Biochemist: The target is a ribonuclease P protein component from a Rickettsiales bacterium: MMIGHFATLKKRQNFLDIRRNGFSINCNKLVFNIKKNCSESGILKYGITVSKKIGNAVKRNYIKRLIRAVILSNKKNLPIGYSIEIISKKNFKPQYKEFQNDFDFFKKKLVNRKWKVKT

The starting binder is a nanobody: QVQLQESGGGLVQAGGSLRLSCAASGSIFSILVMGWYRQAPGKEREQVAGILSSDFTLYADSVKGRFTISRDNDTVYLQMNSLKPEDTAVYYCAALELAEGSGDKVDVYWGQGTQVTVSS

The two are predicted to dock like this:
Amino acid sequence: MMIGHFATLKKRQNFLDIRRNGFSINCNKLVFNIKKNCSESGILKYGITVSKKIGNAVKRNYIKRLIRAVILSNKKNLPIGYSIEIISKKNFKPQYKEFQNDFDFFKKKLVNRKWKVKT
Amino acid sequence: QVQLQESGGGLVQAGGSLRLSCAASGSIFSILVMGWYRQAPGKEREQVAGILSSDFTLYADSVKGRFTISRDNDTVYLQMNSLKPEDTAVYYCAALELAEGSGDKVDVYWGQGTQVTVSS
Repeated sequence: MMIGHFATLKKRQNFLDIRRNGFSINCNKLVFNIKKNCSESGILKYGITVSKKIGNAVKRNYIKRLIRAVILSNKKNLPIGYSIEIISKKNFKPQYKEFQNDFDFFKKKLVNRKWKVKT
Repeated sequence: QVQLQESGGGLVQAGGSLRLSCAASGSIFSILVMGWYRQAPGKEREQVAGILSSDFTLYADSVKGRFTISRDNDTVYLQMNSLKPEDTAVYYCAALELAEGSGDKVDVYWGQGTQVTVSS
């Protein structure tokens, strides 16, 4: 347990819950769905979704590796206590820099956003 | 329900410093965003600084280099250095949590506000 701040989403129902019931931020190459963890406030949980329609297994795994690398480089700057699904869009050449730009946009949207209020 | 209590405001001469504090209670889990907003008479409330449940921070351009936001669990701080008369305002603590359910809805909680007055 070197770093107990990050865990991956394991079950499909967890991915679907976040997608259906979470808050969505649409970026250039990625979509972020985010939802509060029910019981694990000190942990960021994440899952990466790359549709089979995007390409073969080699391409999909490459995209997943790039996104994972960006997650790790941002670990101090992502919202702990939350679960995030990161969905890759289609029809682009995957590049680390563009994924990093989307992560930066996502974080800024969370902090500097006029939120719709529900009371 | 999250409840916020600000402290630390007051009167200070230009060039001086103040440290604002805001304690949140009533939250079982980490609050997604905490931050400081300010409102001068006759003006709209504006974001001064925000901080995620992690170390990510964002500042208004007008306060960069002078103000520092920090967070210890559910307590947020604003260190204000090199204060100017234009910083005079009521400062509000805010906490934002994602609402239960679907969509882009959030719960936003505001403190009562604390007056900061910077004299020349």

With each chain numbered sequentially, where does it sit?

Structural biologist: On a lysine-rich surface with hydrophobic patches. Its CDR2 meets target N77 and the helix bearing K107, L110 and V111. CDR1 lies against target P79 and Y82, while CDR3 reaches K36 and the loop around W115. All structures and outcomes here come from computational prediction, not experiment.

Biochemist: The first candidate is V33D, in CDR1, where the valine rests against target V111. What happens?

Structural biologist: It is expected to hurt badly, and no reliable binding pose emerges. Burying a charge against a hydrophobic patch probably costs too much, however basic the wider surface is.

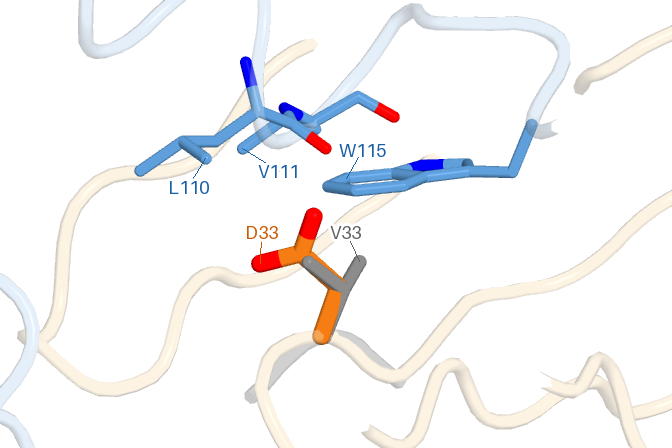
Binder change V33D near target L110, V111 and W115, with the old side chain gray, the new one orange and target residues blue. Each close-up shows one of several predicted models, with close polar atoms joined by dashes; some don't hold up in repeat predictions, and the text doesn't count them.

Biochemist: What about F56Q? That CDR2 ring contacts target N77, K107, K108 and V111.

Structural biologist: The predicted effect is negative, with an uncertain pose. Flexible, polar glutamine may be a poor partner for the nonpolar stems of those lysines.

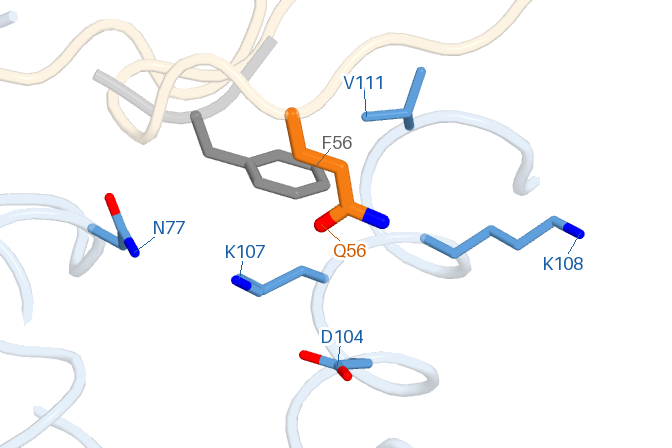
F56Q beside target N77, D104, K107, K108 and V111.

Biochemist: Next are F29H and S53Y. In CDR1, F29 lies against target K36, C38, S39 and S41; in CDR2, S53 hydrogen-bonds to the target's I80 backbone.

Structural biologist: The pair is computed to be roughly neutral, so the parent stays. H29 keeps only target S41, while Y53 retains the bond and adds packing on target N77, L78 and P79. Gains and losses may cancel.

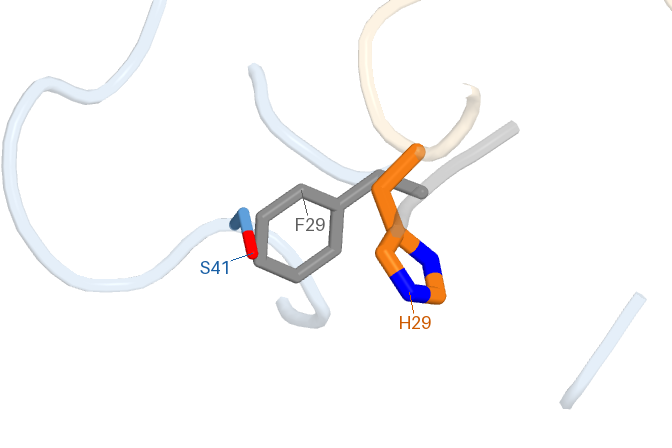
F29H next to target S41.

Biochemist: And I31L, L32Y and G103L? In CDR1, I31 grazes target Y82, and L32 nestles against P79 and Y82. In CDR3, G103 skims target G22, F23 and S24.

Structural biologist: Together they are computed to be unfavorable, and the binder cannot be placed with confidence. Tyrosine might crowd the space leucine filled, but any of the three could be responsible.

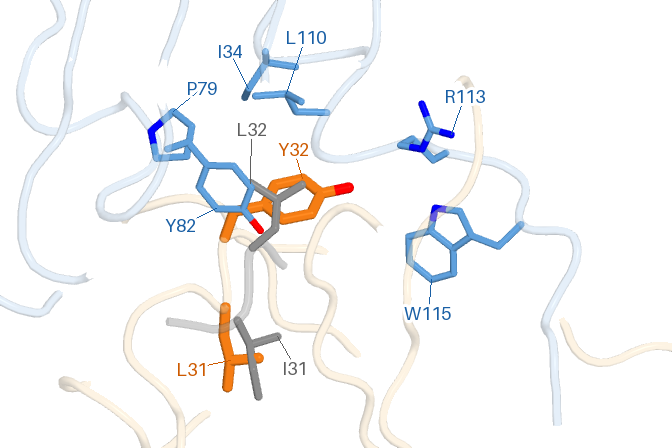
L32Y and I31L with target I34, P79, Y82, L110, R113 and W115.

Biochemist: L52Q changes a CDR2 leucine that sits on target K107, L110 and V111.

Structural biologist: The predicted effect is strongly negative, leaving no dependable pose. Glutamine is similar in size, so polarity is the likely problem: this helix face offers an amide few hydrogen-bonding partners.

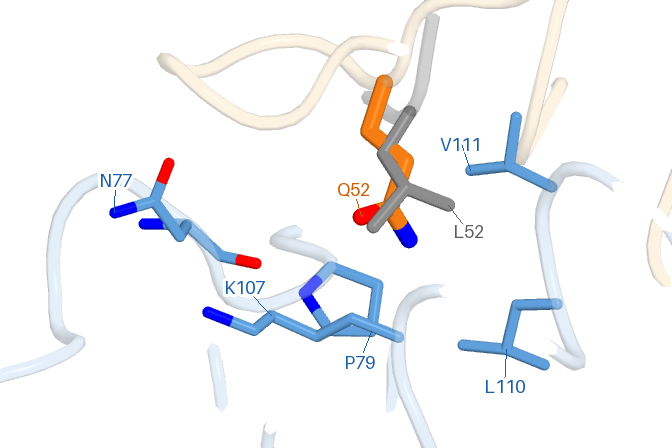
L52Q among target N77, P79, K107, L110 and V111.

Biochemist: What of V33I with S54F? V33 touches target V111, and S54, in CDR2, hydrogen-bonds to the backbone of target N77 and L78.

Structural biologist: They are expected to help greatly, and this candidate becomes the parent. I33 reaches target W115, while F54 only brushes target K76 and N77. Binder S30 and L98 also gain hydrogen bonds with target Y82. Isoleucine's extra carbon may fill the hydrophobic patch better, though neither change appears alone.

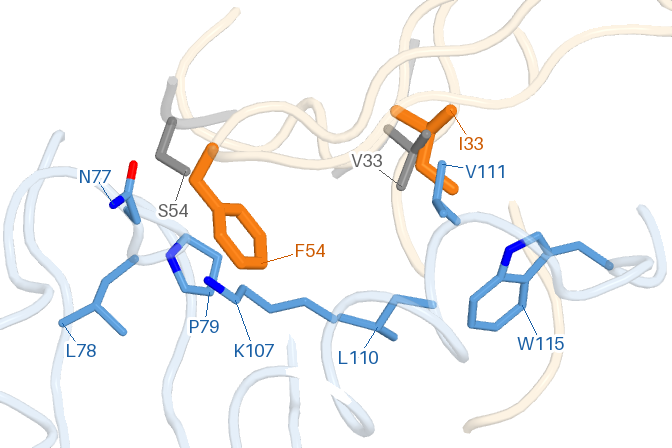
S54F and V33I with target N77, L78, P79, K107, L110, V111 and W115.

Biochemist: Then L58S, in CDR2. In this parent the leucine makes only glancing contact with target V111 and N112.

Structural biologist: That is computed to be favorable, and it is carried forward. S58 sits against target V111 and hydrogen-bonds to its backbone. A small hydroxyl side chain seems to suit this spot better than a loosely packed leucine.

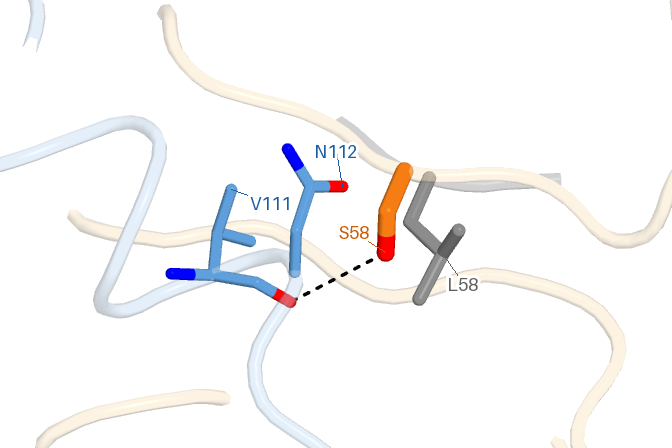
L58S beside target V111 and N112.

Biochemist: How about S53N, S58I and E100D? S53 now bonds to the target's N77 backbone, S58 to its V111 backbone, and E100, in CDR3, to target K118 through its own backbone.

Structural biologist: The set is expected to hurt considerably. D100 keeps its bond and adds a salt bridge to target K36, but N53 and I58 lose the serines' hydrogen bonds. Those losses may outweigh the new charge pair.

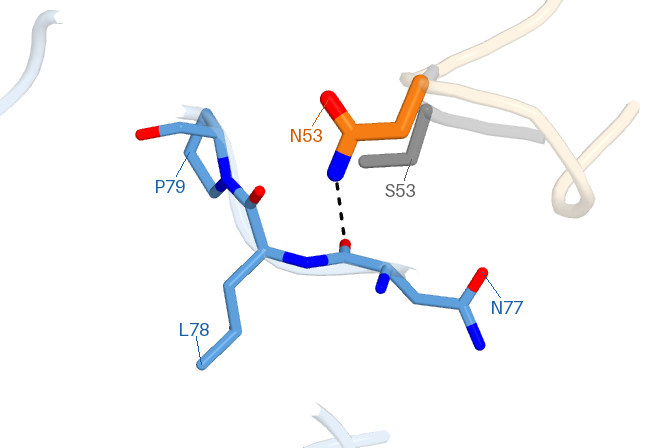
S53N near target N77, L78 and P79.

Biochemist: Now S27W and L98Y. In CDR1, S27 hardly reaches target E40; in CDR3, L98 fits against target I34, Y82 and W115.

Structural biologist: The predicted effect is large and negative, with no trustworthy pose. I suspect tyrosine is too bulky for that hydrophobic recess, although the tryptophan could contribute.

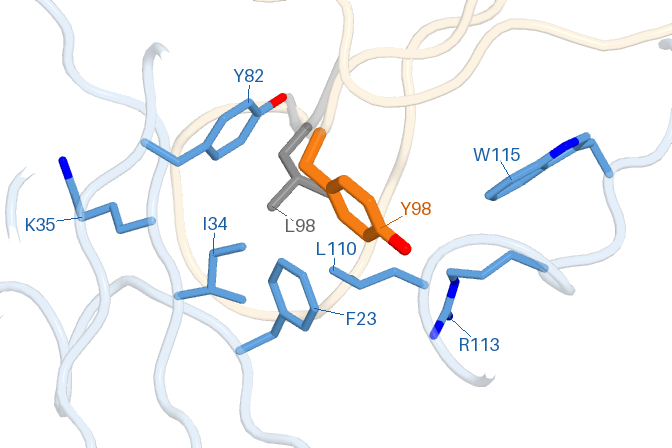
L98Y amid target F23, I34, K35, Y82, L110, R113 and W115.

Biochemist: G50E replaces a CDR2 glycine that just grazes target V111.

Structural biologist: It is computed to be unfavorable. E50 makes little contact itself, and binder S58 trades its bond to the target's V111 backbone for one to N112. There may be little room for a charged side chain here.

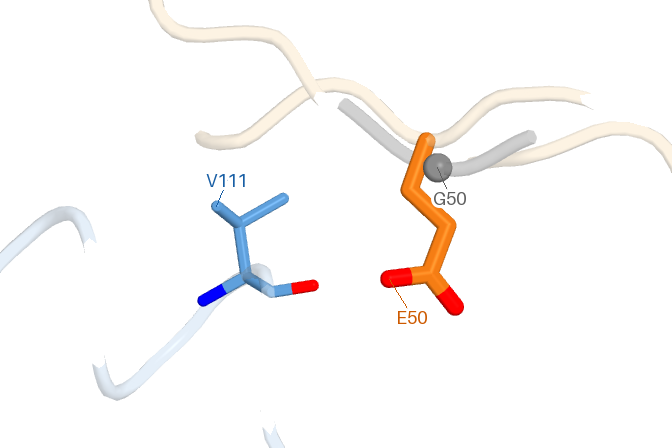
G50E next to target V111.

Biochemist: And F54V, given the ring's light contact with target K76 and N77?

Structural biologist: Essentially no change is predicted, and the parent keeps F54. Valine only skims target N77. The ring appears dispensable, which hints that I33 mattered in the earlier pair without proving it.

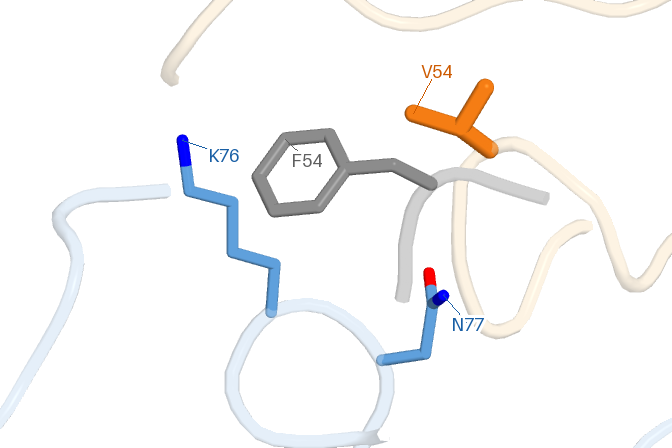
F54V near target K76 and N77.

Biochemist: E97R and D104Y are both in CDR3. E97 forms a salt bridge with target K36, and binder D104 leans on target F23.

Structural biologist: The predicted effect is about neutral, and neither is kept. R97 still touches target K36, and Y104 stays on target F23. Binder E100 takes over the salt bridge, which may cushion the charge reversal.

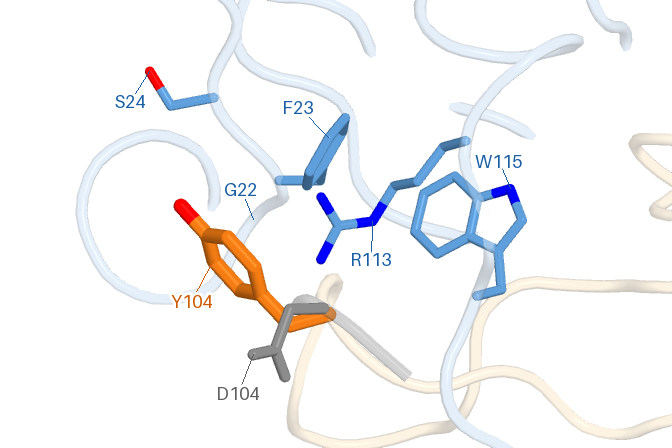
Binder change D104Y with target G22, F23, S24, R113 and W115.

Biochemist: What about S27T, S58T and L96F? S27 is barely in reach of target E40, S58 bonds to the target's V111 backbone, and L96, in CDR3, rests on target W115.

Structural biologist: They are expected to hurt. T58 bonds to target N112 instead, while T27 and F96 hold no stable contact. Lost packing on the tryptophan is a plausible cause, but it isn't isolated.

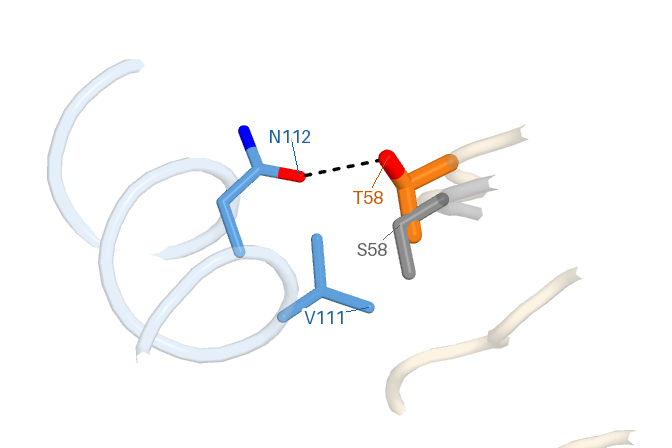
S58T beside target V111 and N112.

Biochemist: Take F29L, A99Q and D104E. F29 now lies on target G42; in CDR3, A99 touches target K118 and D104 touches target F23.

Structural biologist: This candidate is computed to be highly unfavorable. E104 gains a salt bridge with target R113, but L29 makes only faint contacts and Q99 has no lasting one. Binder S53 and E100 also lose their bonds to target N77 and K118, so the damage may be spread across several loops.

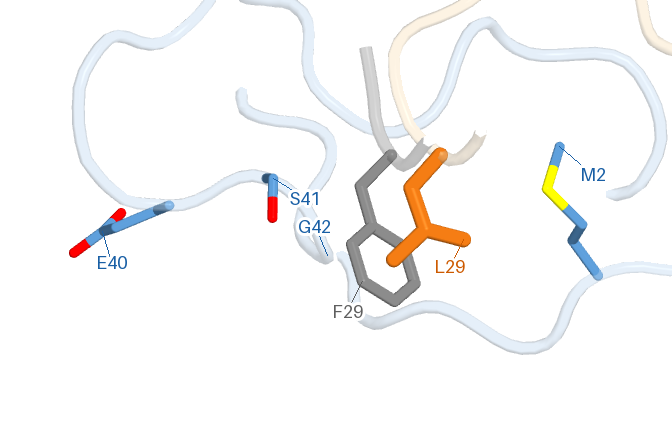
F29L near target M2, E40, S41 and G42.

Biochemist: And F29D, D55S and F56T? F29 contacts target G42, D55 in CDR2 hydrogen-bonds to target N77, and F56 lies across target D104, K107 and K108.

Structural biologist: The predicted effect is positive, making this the parent. D29 touches target S41 and G42, S55 keeps the bond, and T56 still meets both lysines. Compact threonine may fit where glutamine did not, or the accompanying changes may compensate. The contacts don't explain the gain.

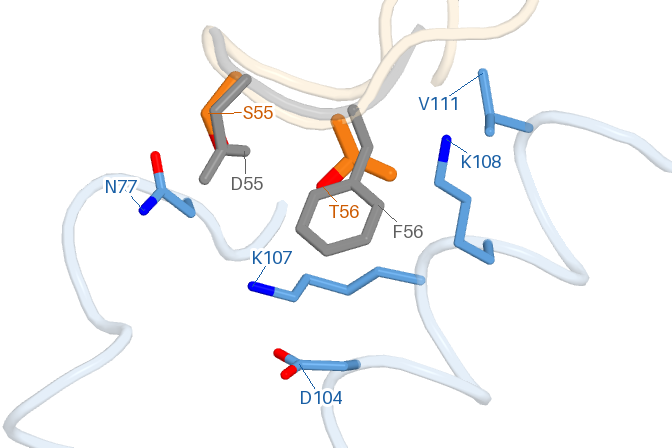
F56T and D55S with target N77, D104, K107, K108 and V111.

Biochemist: L96P alters the CDR3 leucine lying against target W115.

Structural biologist: It is expected to hurt severely, and the pose becomes unreliable. Proline shortens the hydrophobic reach and removes a backbone NH, so it probably disrupts both the packing and the base of the loop.

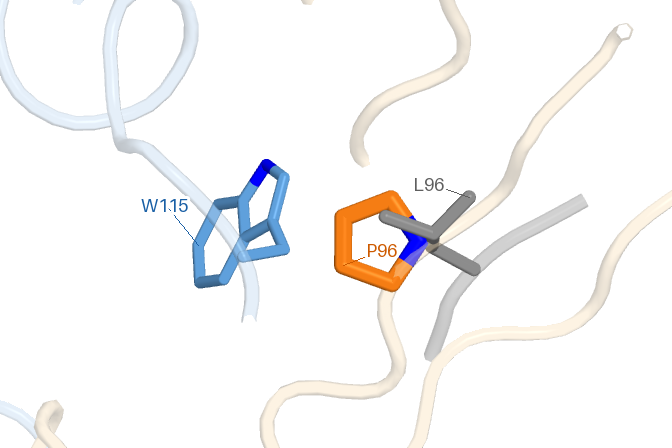
L96P next to target W115.

Biochemist: What does I33F do? In the current parent, the isoleucine sits on target V111.

Structural biologist: The change is computed to be unfavorable. F33 still meets target V111, but CDR2 contacts shift: F54 gains target P79, F106 and K107, while T56 loses target K108. The ring may be too large to seat without displacing its neighbors.

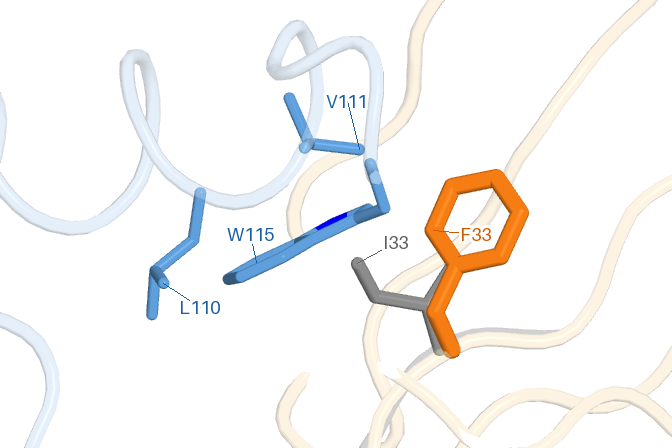
I33F with target L110, V111 and W115.

Biochemist: And V108G, where the CDR3 valine contacts target V117?

Structural biologist: The predicted effect is negative. Glycine scarcely reaches target V117, and binder L96 comes off target W115. The valine likely supports the loop as well as supplying a hydrophobic contact.

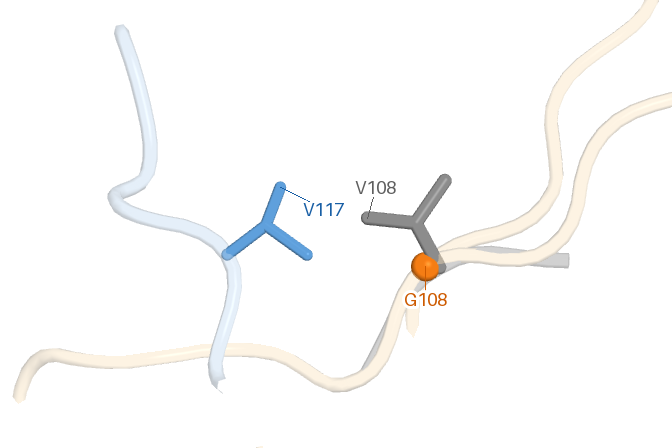
Binder change V108G beside target V117.

Biochemist: Which design comes out best overall?

Structural biologist: The one carrying F29D, V33I, S54F, D55S, F56T and L58S. It is predicted to be far better than the start, with a confidently modelled interface. Its sequence is: QVQLQESGGGLVQAGGSLRLSCAASGSIDSILIMGWYRQAPGKEREQVAGILSFSTTSYADSVKGRFTISRDNDTVYLQMNSLKPEDTAVYYCAALELAEGSGDKVDVYWGQGTQVTVSS

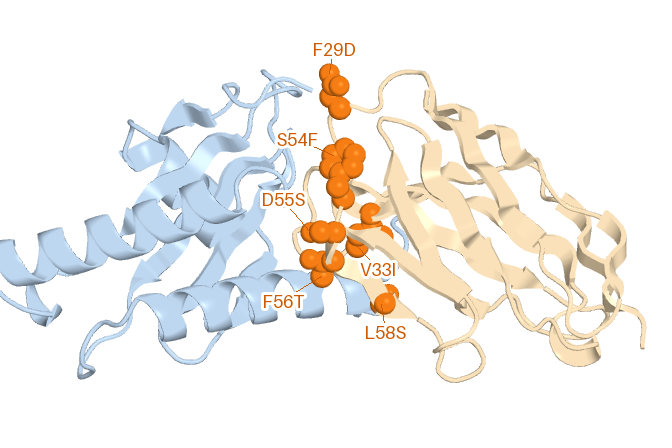
The final complex, with the target pale blue, the binder pale orange and side chains that differ from the start as orange spheres.

Biochemist: So what does this target want from a binder?

Structural biologist: The predictions favor aliphatic side chains at the center: binder I33 and L52 against the helix around target V111, L96 on target W115, and V108 on target V117. Binder L32 and L98 flank target Y82, though the evidence for keeping them comes from combined changes.

Around that core, the predictions favor small hydroxyl residues in CDR2, most clearly S58, with S53, S55 and T56 less certain. CDR3 pairs its backbone with target K116 and K118 and supplies an acid for target K36. Binder position 54 accepts either phenylalanine or valine.

They disfavor acids at binder positions 33 and 50, glutamine at 52 or 56, phenylalanine at 33, proline at 96 and glycine at 108. Despite the target's many positive charges, an added salt bridge does not guarantee a predicted gain, and close hydrophobic fit appears to matter more.